Reading a nanobody interface on a bacterial DUF2442 protein

The starting design is a 126-residue nanobody that sits with all three CDRs against a bacterial DUF2442 domain-containing protein, shown here as what may be a single domain.

Target: MLHLIKQINRVEPFKLNVLFNTGETKTVDLNQKLIDWSRSENSKFKDLLNPDYFMTVKLNTDLETVYWDNGIDFCPDSLYDWGK

Starting nanobody: QVQLVESGGGLVQAGGSLRLSCAVSGRTDSIWTIGWFRQAPGKEREFVAGIYWNYDITYVADSAKGRFTISRDNAKNSVYLQMDSLKPEDTALYYCAARLRRTPGSVEEPSDYNYWGQGTQVTVSS

Here is the predicted structure of the unmutated complex.
């Protein structure tokens, strides 16, 4: 099933609480994943490990998913699978 | 696994047009974005255009805006790059690549793409 993010309810470093098109609300903890992805020397994921920058997350209403101004986006299906 | 095969490259005079094709096969239900990238000799691979696989949403690099258009043929699992008003500086090896749903990152970042074609050469003579 294709998941879509309808709303960002709450943001904490490094967690997202989001509403899916299924009616489910899930919290996604990205802390360890961001650490793992940031190991590349040129990784833009390092920006997201800055708590103030992480808090600037936006909802793209056309894709119905989260993104940051540095270009990083996530597929909603991944966030759904990781969320609790 | 996803396989990508580019075609449509060739030699063309400045001001001309080419249409590149990317035939996509394998686990196509796992794809989040398809991107076109290019690499000229001695330069880094750079973003040209990208498409979100299940959406009518595309992005085109500033160097190609107004000249290049990316599109998808739903029936053929093919992605196209229509290149108009070609310039000698467009000469490069053009790759298509797939970014999977499980791979977060940027539509424009080559290192975020999981599967790559072997490329098709575009040469624009003045």
């Amino acid at each position: 099933m294709l998941h879509l993010i309808k709303q960002i309810n709450r943001v904490e470093p490094f967690k997202l609480n989001v509403l899916f098109n299924t009616g489910e609300t899930k919290t996604v903890d990205l802390n360890q994943k961001l650490i793992d992805w940031s190991r590349s020397e040129n990784s833009k994921f390092k920006d997201l490990l800055n708590p103030d920058y992480f808090m600037t997350v936006k909802l793209n209403t056309d894709l119905e998913t989260v993104y940051w101004d540095n270009g990083i986006d996530f597929c909603p299906d991944s966030l759904y699978d990781w969320g609790k | 696994q996803v396989q990508l095969v580019e075609s449509g490259g060739g030699l063309v005079q400045a001001g001309g047009s080419l249409r590149l094709s990317c035939a996509v096969s394998g686990r196509t239900d796992s794809i989040w974005t398809i991107g076109w990238f290019r690499q000229a000799p001695g330069k880094e691979r750079e973003f040209v255009a990208g498409i979100y696989w299940n959406y009518d949403i595309t992005y085109v690099a500033d160097s190609a805006k107004g000249r290049f258009t990316i599109s998808r043929d739903n029936a053929k699992n093919s992605v196209y790059l229509q290149m108009d008003s070609l310039k000698p500086e467009d000469t490069a090896l053009y790759y298509c690549a797939a970014r999977l749903r499980r791979t977060p990152g940027s539509v424009e970042e080559p290192s975020d793409y999981n599967y790559w074609g072997q490329g098709t050469q575009v040469t624009v003579s003045s």

Numbering runs sequentially along each chain, without an antibody scheme. The nanobody's CDR1 meets target D73, C75 and P76, and CDR2 lies against target D62, L63 and D73. CDR3 follows the target loop from G71 to C75 and reaches helical residues on either side.

Every complex here is a model, and every binding outcome is a prediction drawn from those models rather than a measurement. Each trial makes replacements in the baseline, the best nanobody so far.

1. What does P104L do in CDR3? The modelled interface deteriorates sharply. Proline rests against the target's aromatic W37, F45 and F74, whereas the leucine variant cannot be placed reliably. Leucine is also hydrophobic, so the compact ring or its restraint on the backbone probably matters.

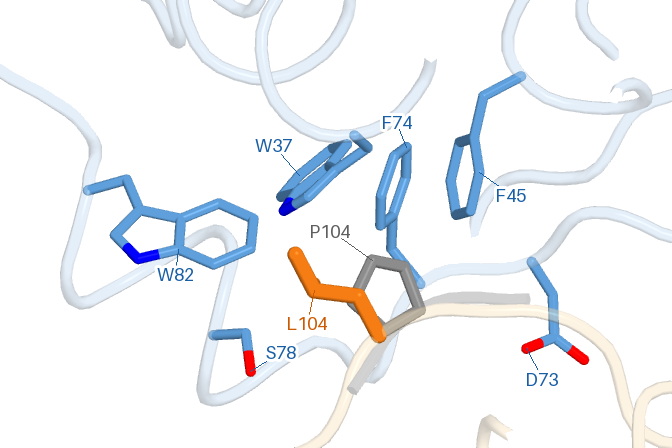
P104L near target W37, F45 and F74, with the old side chain gray, the new one orange and target residues blue. Only one of the repeated predictions is pictured each time, with dashes for its possible hydrogen bonds; the description keeps to bonds found in a majority of the models.

2. How does R101F fare in CDR3? It is predicted to be very damaging. Arginine lies against target C75, forms a salt bridge with D77 and hydrogen-bonds through its backbone to S78. Phenylalanine cannot pair with the acid, which may be why no dependable binding arrangement emerges.

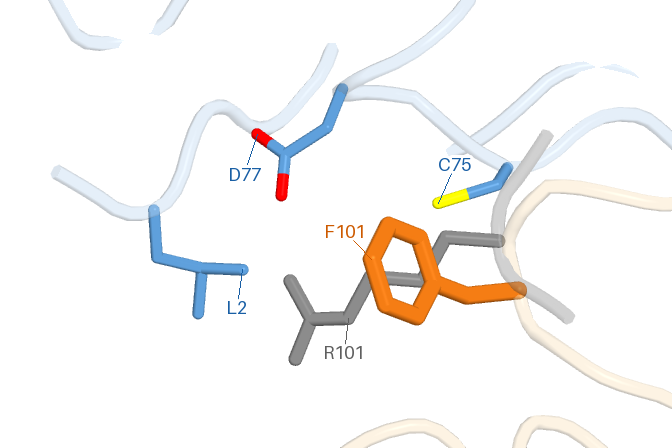
R101F beside target L2, C75 and D77.

3. What follows from G105H in CDR3? The variant is a far poorer predicted binder. Glycine makes a backbone-to-backbone hydrogen bond with target D73, while histidine leaves the binding position uncertain. Such a close approach of the chains may leave little room for a side chain.

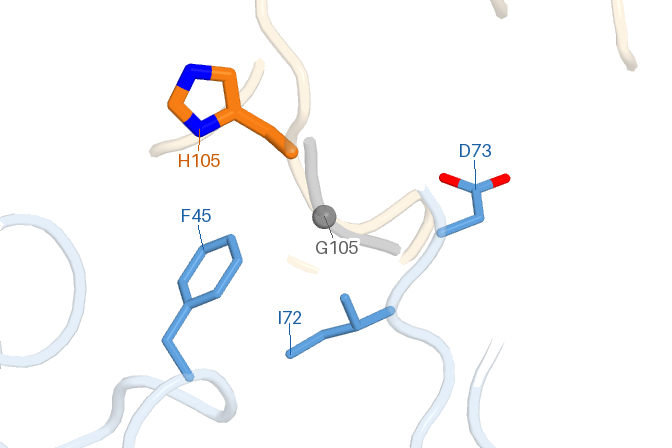
G105H with target F45, I72 and D73.

4. And S106A, next along CDR3? It is predicted to be harmful. Alanine touches target G71 as serine does, and binder E108 even gains a salt bridge with target K44. The contacts do not explain the setback, though this spot may prefer a polar group.

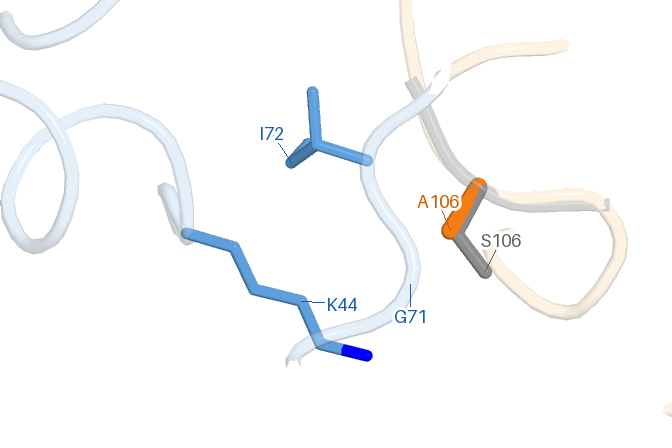
S106A near target K44, G71 and I72.

5. What happens with D112I, late in CDR3? The modelled interface deteriorates greatly. Aspartate only grazes target F45, isoleucine makes no lasting contact, and binder Y55 loses its hydrogen bond to the target L63 backbone. So marginal a contact hardly explains the drop; a branched hydrophobic residue may disturb the loop.

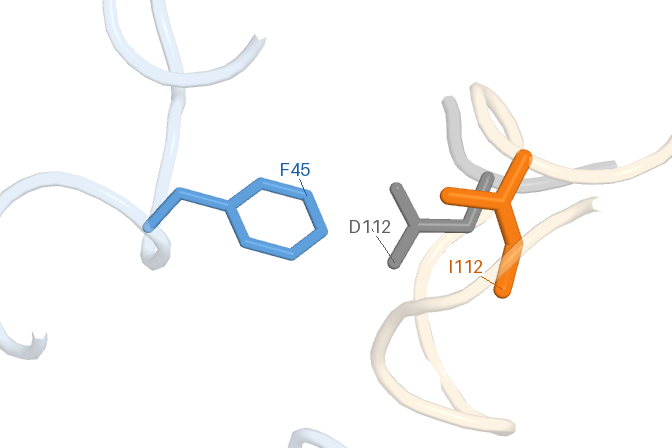
D112I beside target F45.

6. What about G105R? This replacement is predicted to be severely damaging. The model no longer settles on a complex that supports the backbone bond to target D73. Arginine could in principle pair with an acid, but its bulk probably prevents the close approach glycine allows.

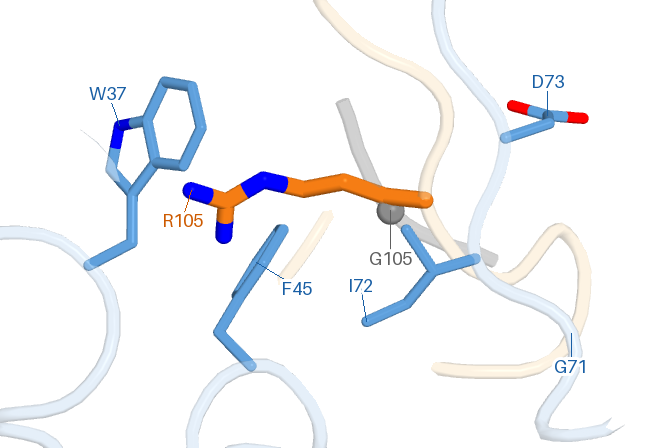
G105R laid onto the earlier design's pose, near target W37, F45 and D73.

7. How does R99K play out in CDR3? It gives a poorer predicted binder. Lysine keeps the salt bridge with target D73, and binder W32 gains contact with target F74. Charge alone seems insufficient: arginine's broad, flat tip may fit this aspartate better.

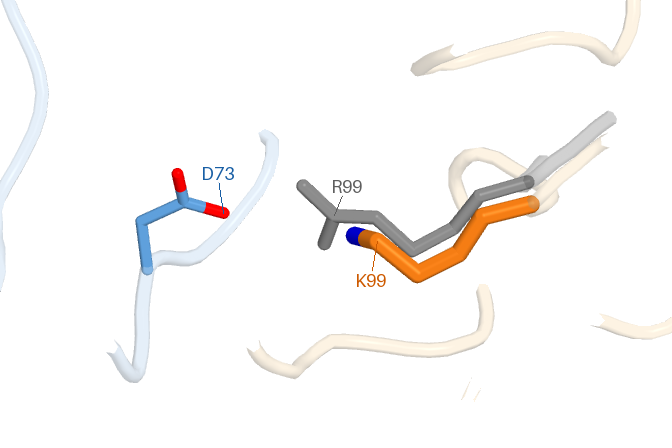
R99K opposite target D73.

8. What does Y55L bring to CDR2? The modelled interface improves, and this variant becomes the baseline. Leucine gives up tyrosine's hydrogen bond to the target L63 backbone but still nestles against that residue, a natural hydrophobic pairing. Elsewhere, binder E109 and D112 pick up target N42, and binder S111 meets target E41, so the gain may not be purely local.

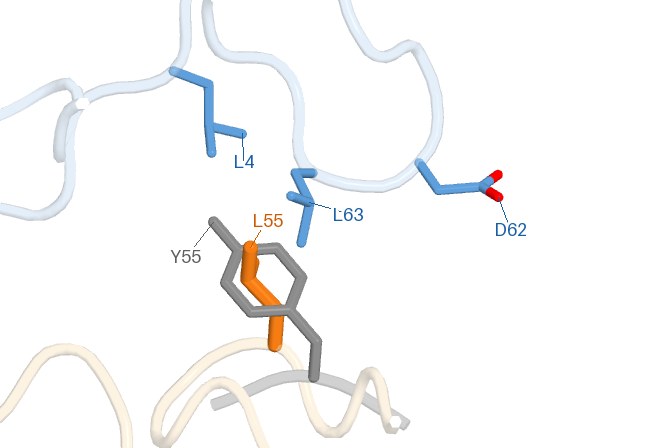
Y55L among target L4, D62 and L63.

9. What does G105R do on the new baseline? Again it is predicted to be very harmful. Glycine's backbone bond to target D73 gives way to an unresolved placement, suggesting that the CDR2 change does nothing to relieve crowding here.

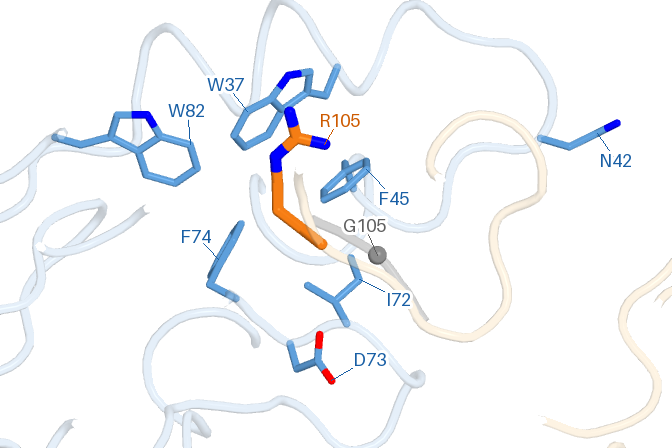
G105R near target W37, F45, D73 and F74.

10. Where does R101K lead? It is predicted to be advantageous and joins Y55L in the baseline. Lysine preserves the contact with target C75, the salt bridge with D77 and the backbone bond to S78, while the recent contacts with target E41 and N42 disappear. Set beside phenylalanine, this suggests a need for positive charge, but the contacts do not show why lysine outdoes arginine.

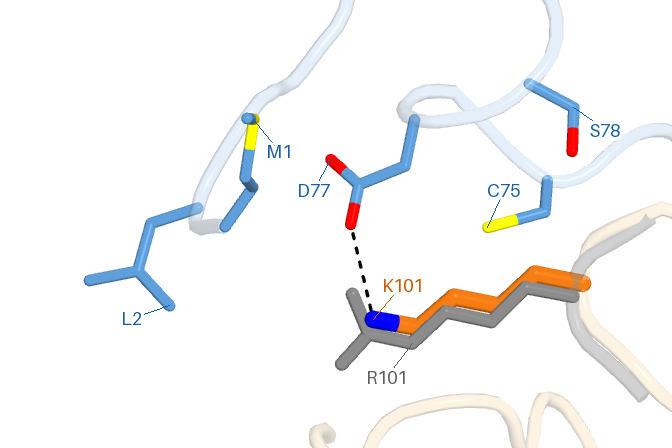
R101K beside target C75, D77 and S78.

11. What is the effect of S106D? It is predicted to be tolerated, with no clear change, so the baseline keeps serine. Serine now only brushes target G71, whereas aspartate rests on it and forms a salt bridge with target K44. The cost of stripping water from both charges may offset their attraction.

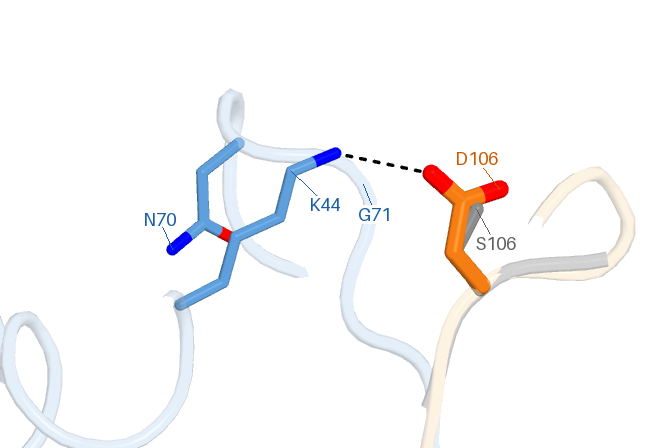
S106D with target K44, N70 and G71.

12. How does R99E turn out? The result is a much poorer predicted binder. The salt bridge with target D73 is replaced by neighbouring negative charges, which probably repel. Binder W32 gains contact with target F74, as it does with R99K, without rescuing the design.

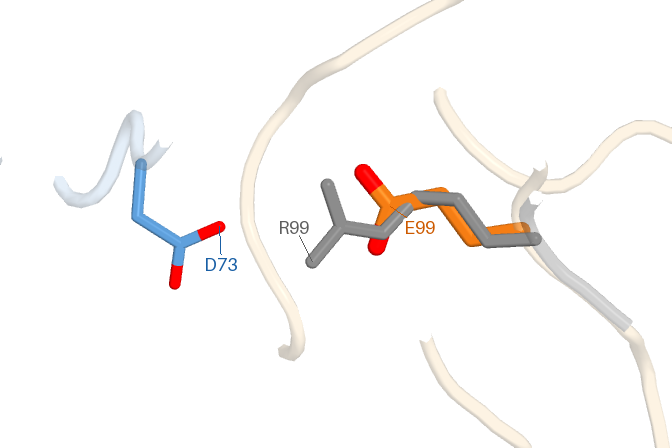
R99E opposite target D73.

13. What comes of combining L55M in CDR2 with R99H, P104W and G105Y in CDR3? The modelled interface deteriorates drastically. No trustworthy complex remains to preserve the old contacts with target L63, D73 and the aromatic patch. Large rings at 104 and 105 may crowd the surface, and histidine is mostly uncharged, but no single replacement can be blamed.

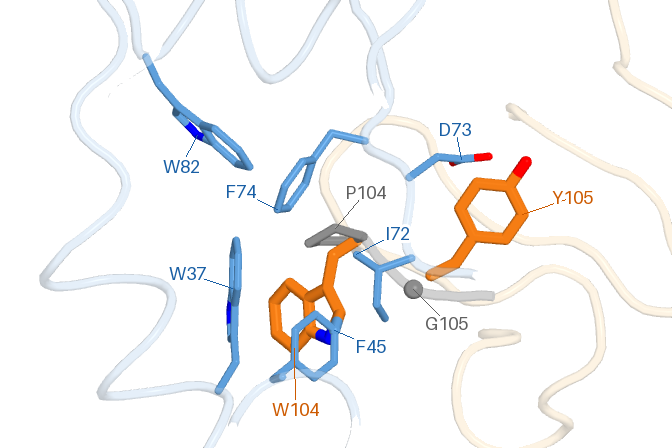
P104W and G105Y near target W37, F45, D73 and F74.

14. What about Y52E and L55V in CDR2, with K101Y and G105D in CDR3? The set is predicted to be highly damaging, and its placement is uncertain. Y52 normally touches target L63 and hydrogen-bonds to D73. The replacements bring acids toward D73, shorten the side chain against L63 and remove the charge facing D77; any of these could contribute.

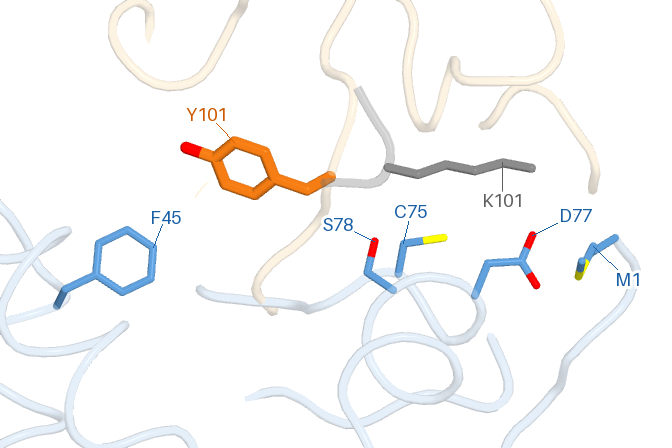
K101Y laid onto the earlier design's pose, beside target C75, D77 and S78.

15. How do W32F in CDR1, Y59F in CDR2, and R99F and G105D in CDR3 fare together? They make a far poorer predicted binder, with no convincing docked position. In the baseline, W32 hydrogen-bonds to target D73 and touches C75 and P76, while Y59 skims target N60. Earlier trials cast suspicion on the changes at 99 and 105, though this one cannot separate the causes.

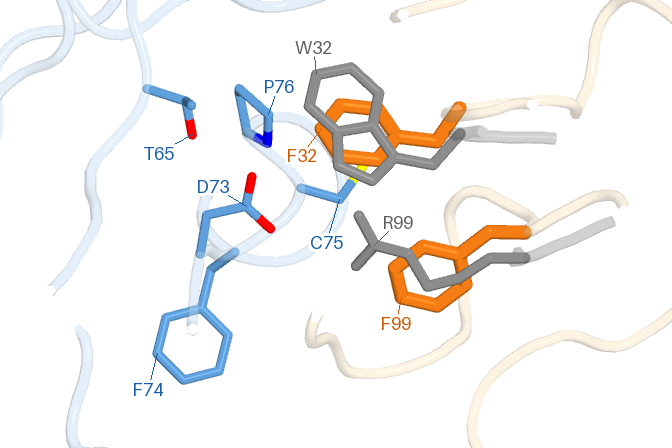
W32F and R99F near target D73, F74, C75 and P76.

16. What does G105N do? It is predicted to be strongly harmful. Even this modest, neutral side chain leaves the model without a credible fit in place of the backbone bond to target D73. Glycine's tiny size or unusual backbone freedom would account for every result at this position.

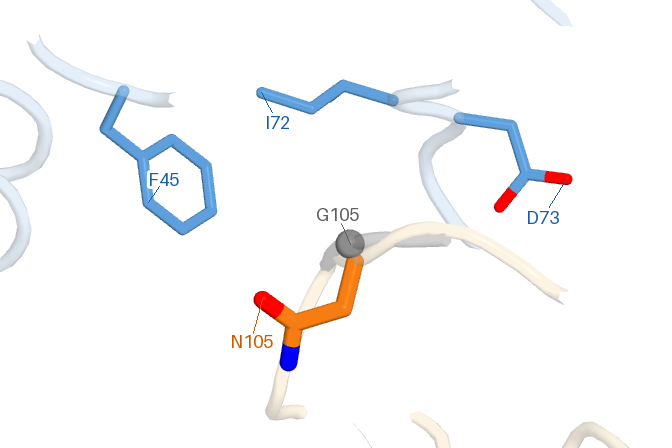
G105N with target F45, I72 and D73.

17. What results from W32F in CDR1 with R102N, S106D and D112S in CDR3? The combination is predicted to be helpful, and all four enter the baseline. Phenylalanine lacks tryptophan's hydrogen bond to target D73 and lies against F74 and C75, suiting its nonpolar ring. Asparagine keeps the backbone bond that arginine makes to target S78. Binder D106 rests on target G71 and, along with binder E109, forms a salt bridge to target K44. Position 112 stays without a persistent contact. Since S106D alone is neutral, the credit belongs to the set.

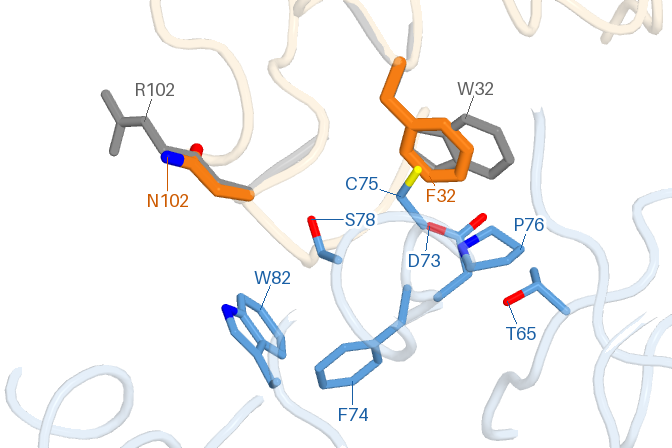
W32F and R102N near target F74, C75, P76 and S78.

18. What does Y59K change in CDR2? It is predicted to be harmless but no real gain, so the baseline stands. Tyrosine only skirts target N60 and L63, and lysine makes no consistent contact, suggesting that this edge position contributes little.

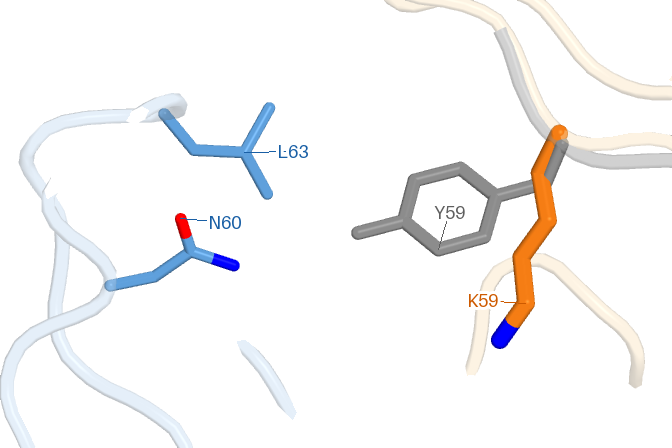
Y59K beside target N60 and L63.

The best design comes from trial 17 and carries W32F, Y55L, R101K, R102N, S106D and D112S. It is a far better predicted binder than the start, and its interface is modelled with confidence.

Final nanobody: QVQLVESGGGLVQAGGSLRLSCAVSGRTDSIFTIGWFRQAPGKEREFVAGIYWNLDITYVADSAKGRFTISRDNAKNSVYLQMDSLKPEDTALYYCAARLKNTPGDVEEPSSYNYWGQGTQVTVSS

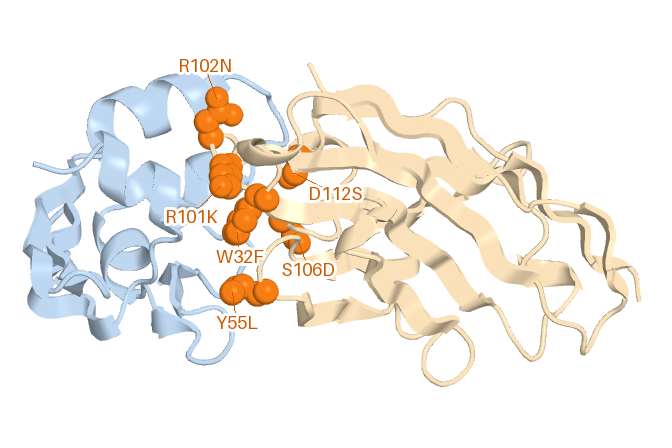
The whole final complex, with the target pale blue, the binder pale orange and side chains that differ from the start as orange spheres.

What does this target want from a binder? The predictions favor a close fit around target D73: glycine at binder 105 for the backbone bond, arginine at 99 for the salt bridge, and Y52 as a hydrogen-bond partner. They favor proline at 104 against the aromatic W37, F45 and F74, and a positive side chain at 101, preferably lysine, facing target D77. Target L63 suits hydrophobic company from binder L55 and I57. Binder F32 against target F74 and C75, and the acidic D106 and E109 facing target K44, belong to the best model, although none is shown to help alone.

The predictions argue against any of the tested side chains at 105, leucine at 104, phenylalanine at 101, lysine or especially glutamate at 99, alanine at 106 and isoleucine at 112. Extra contacts alone do not guarantee a better predicted binder.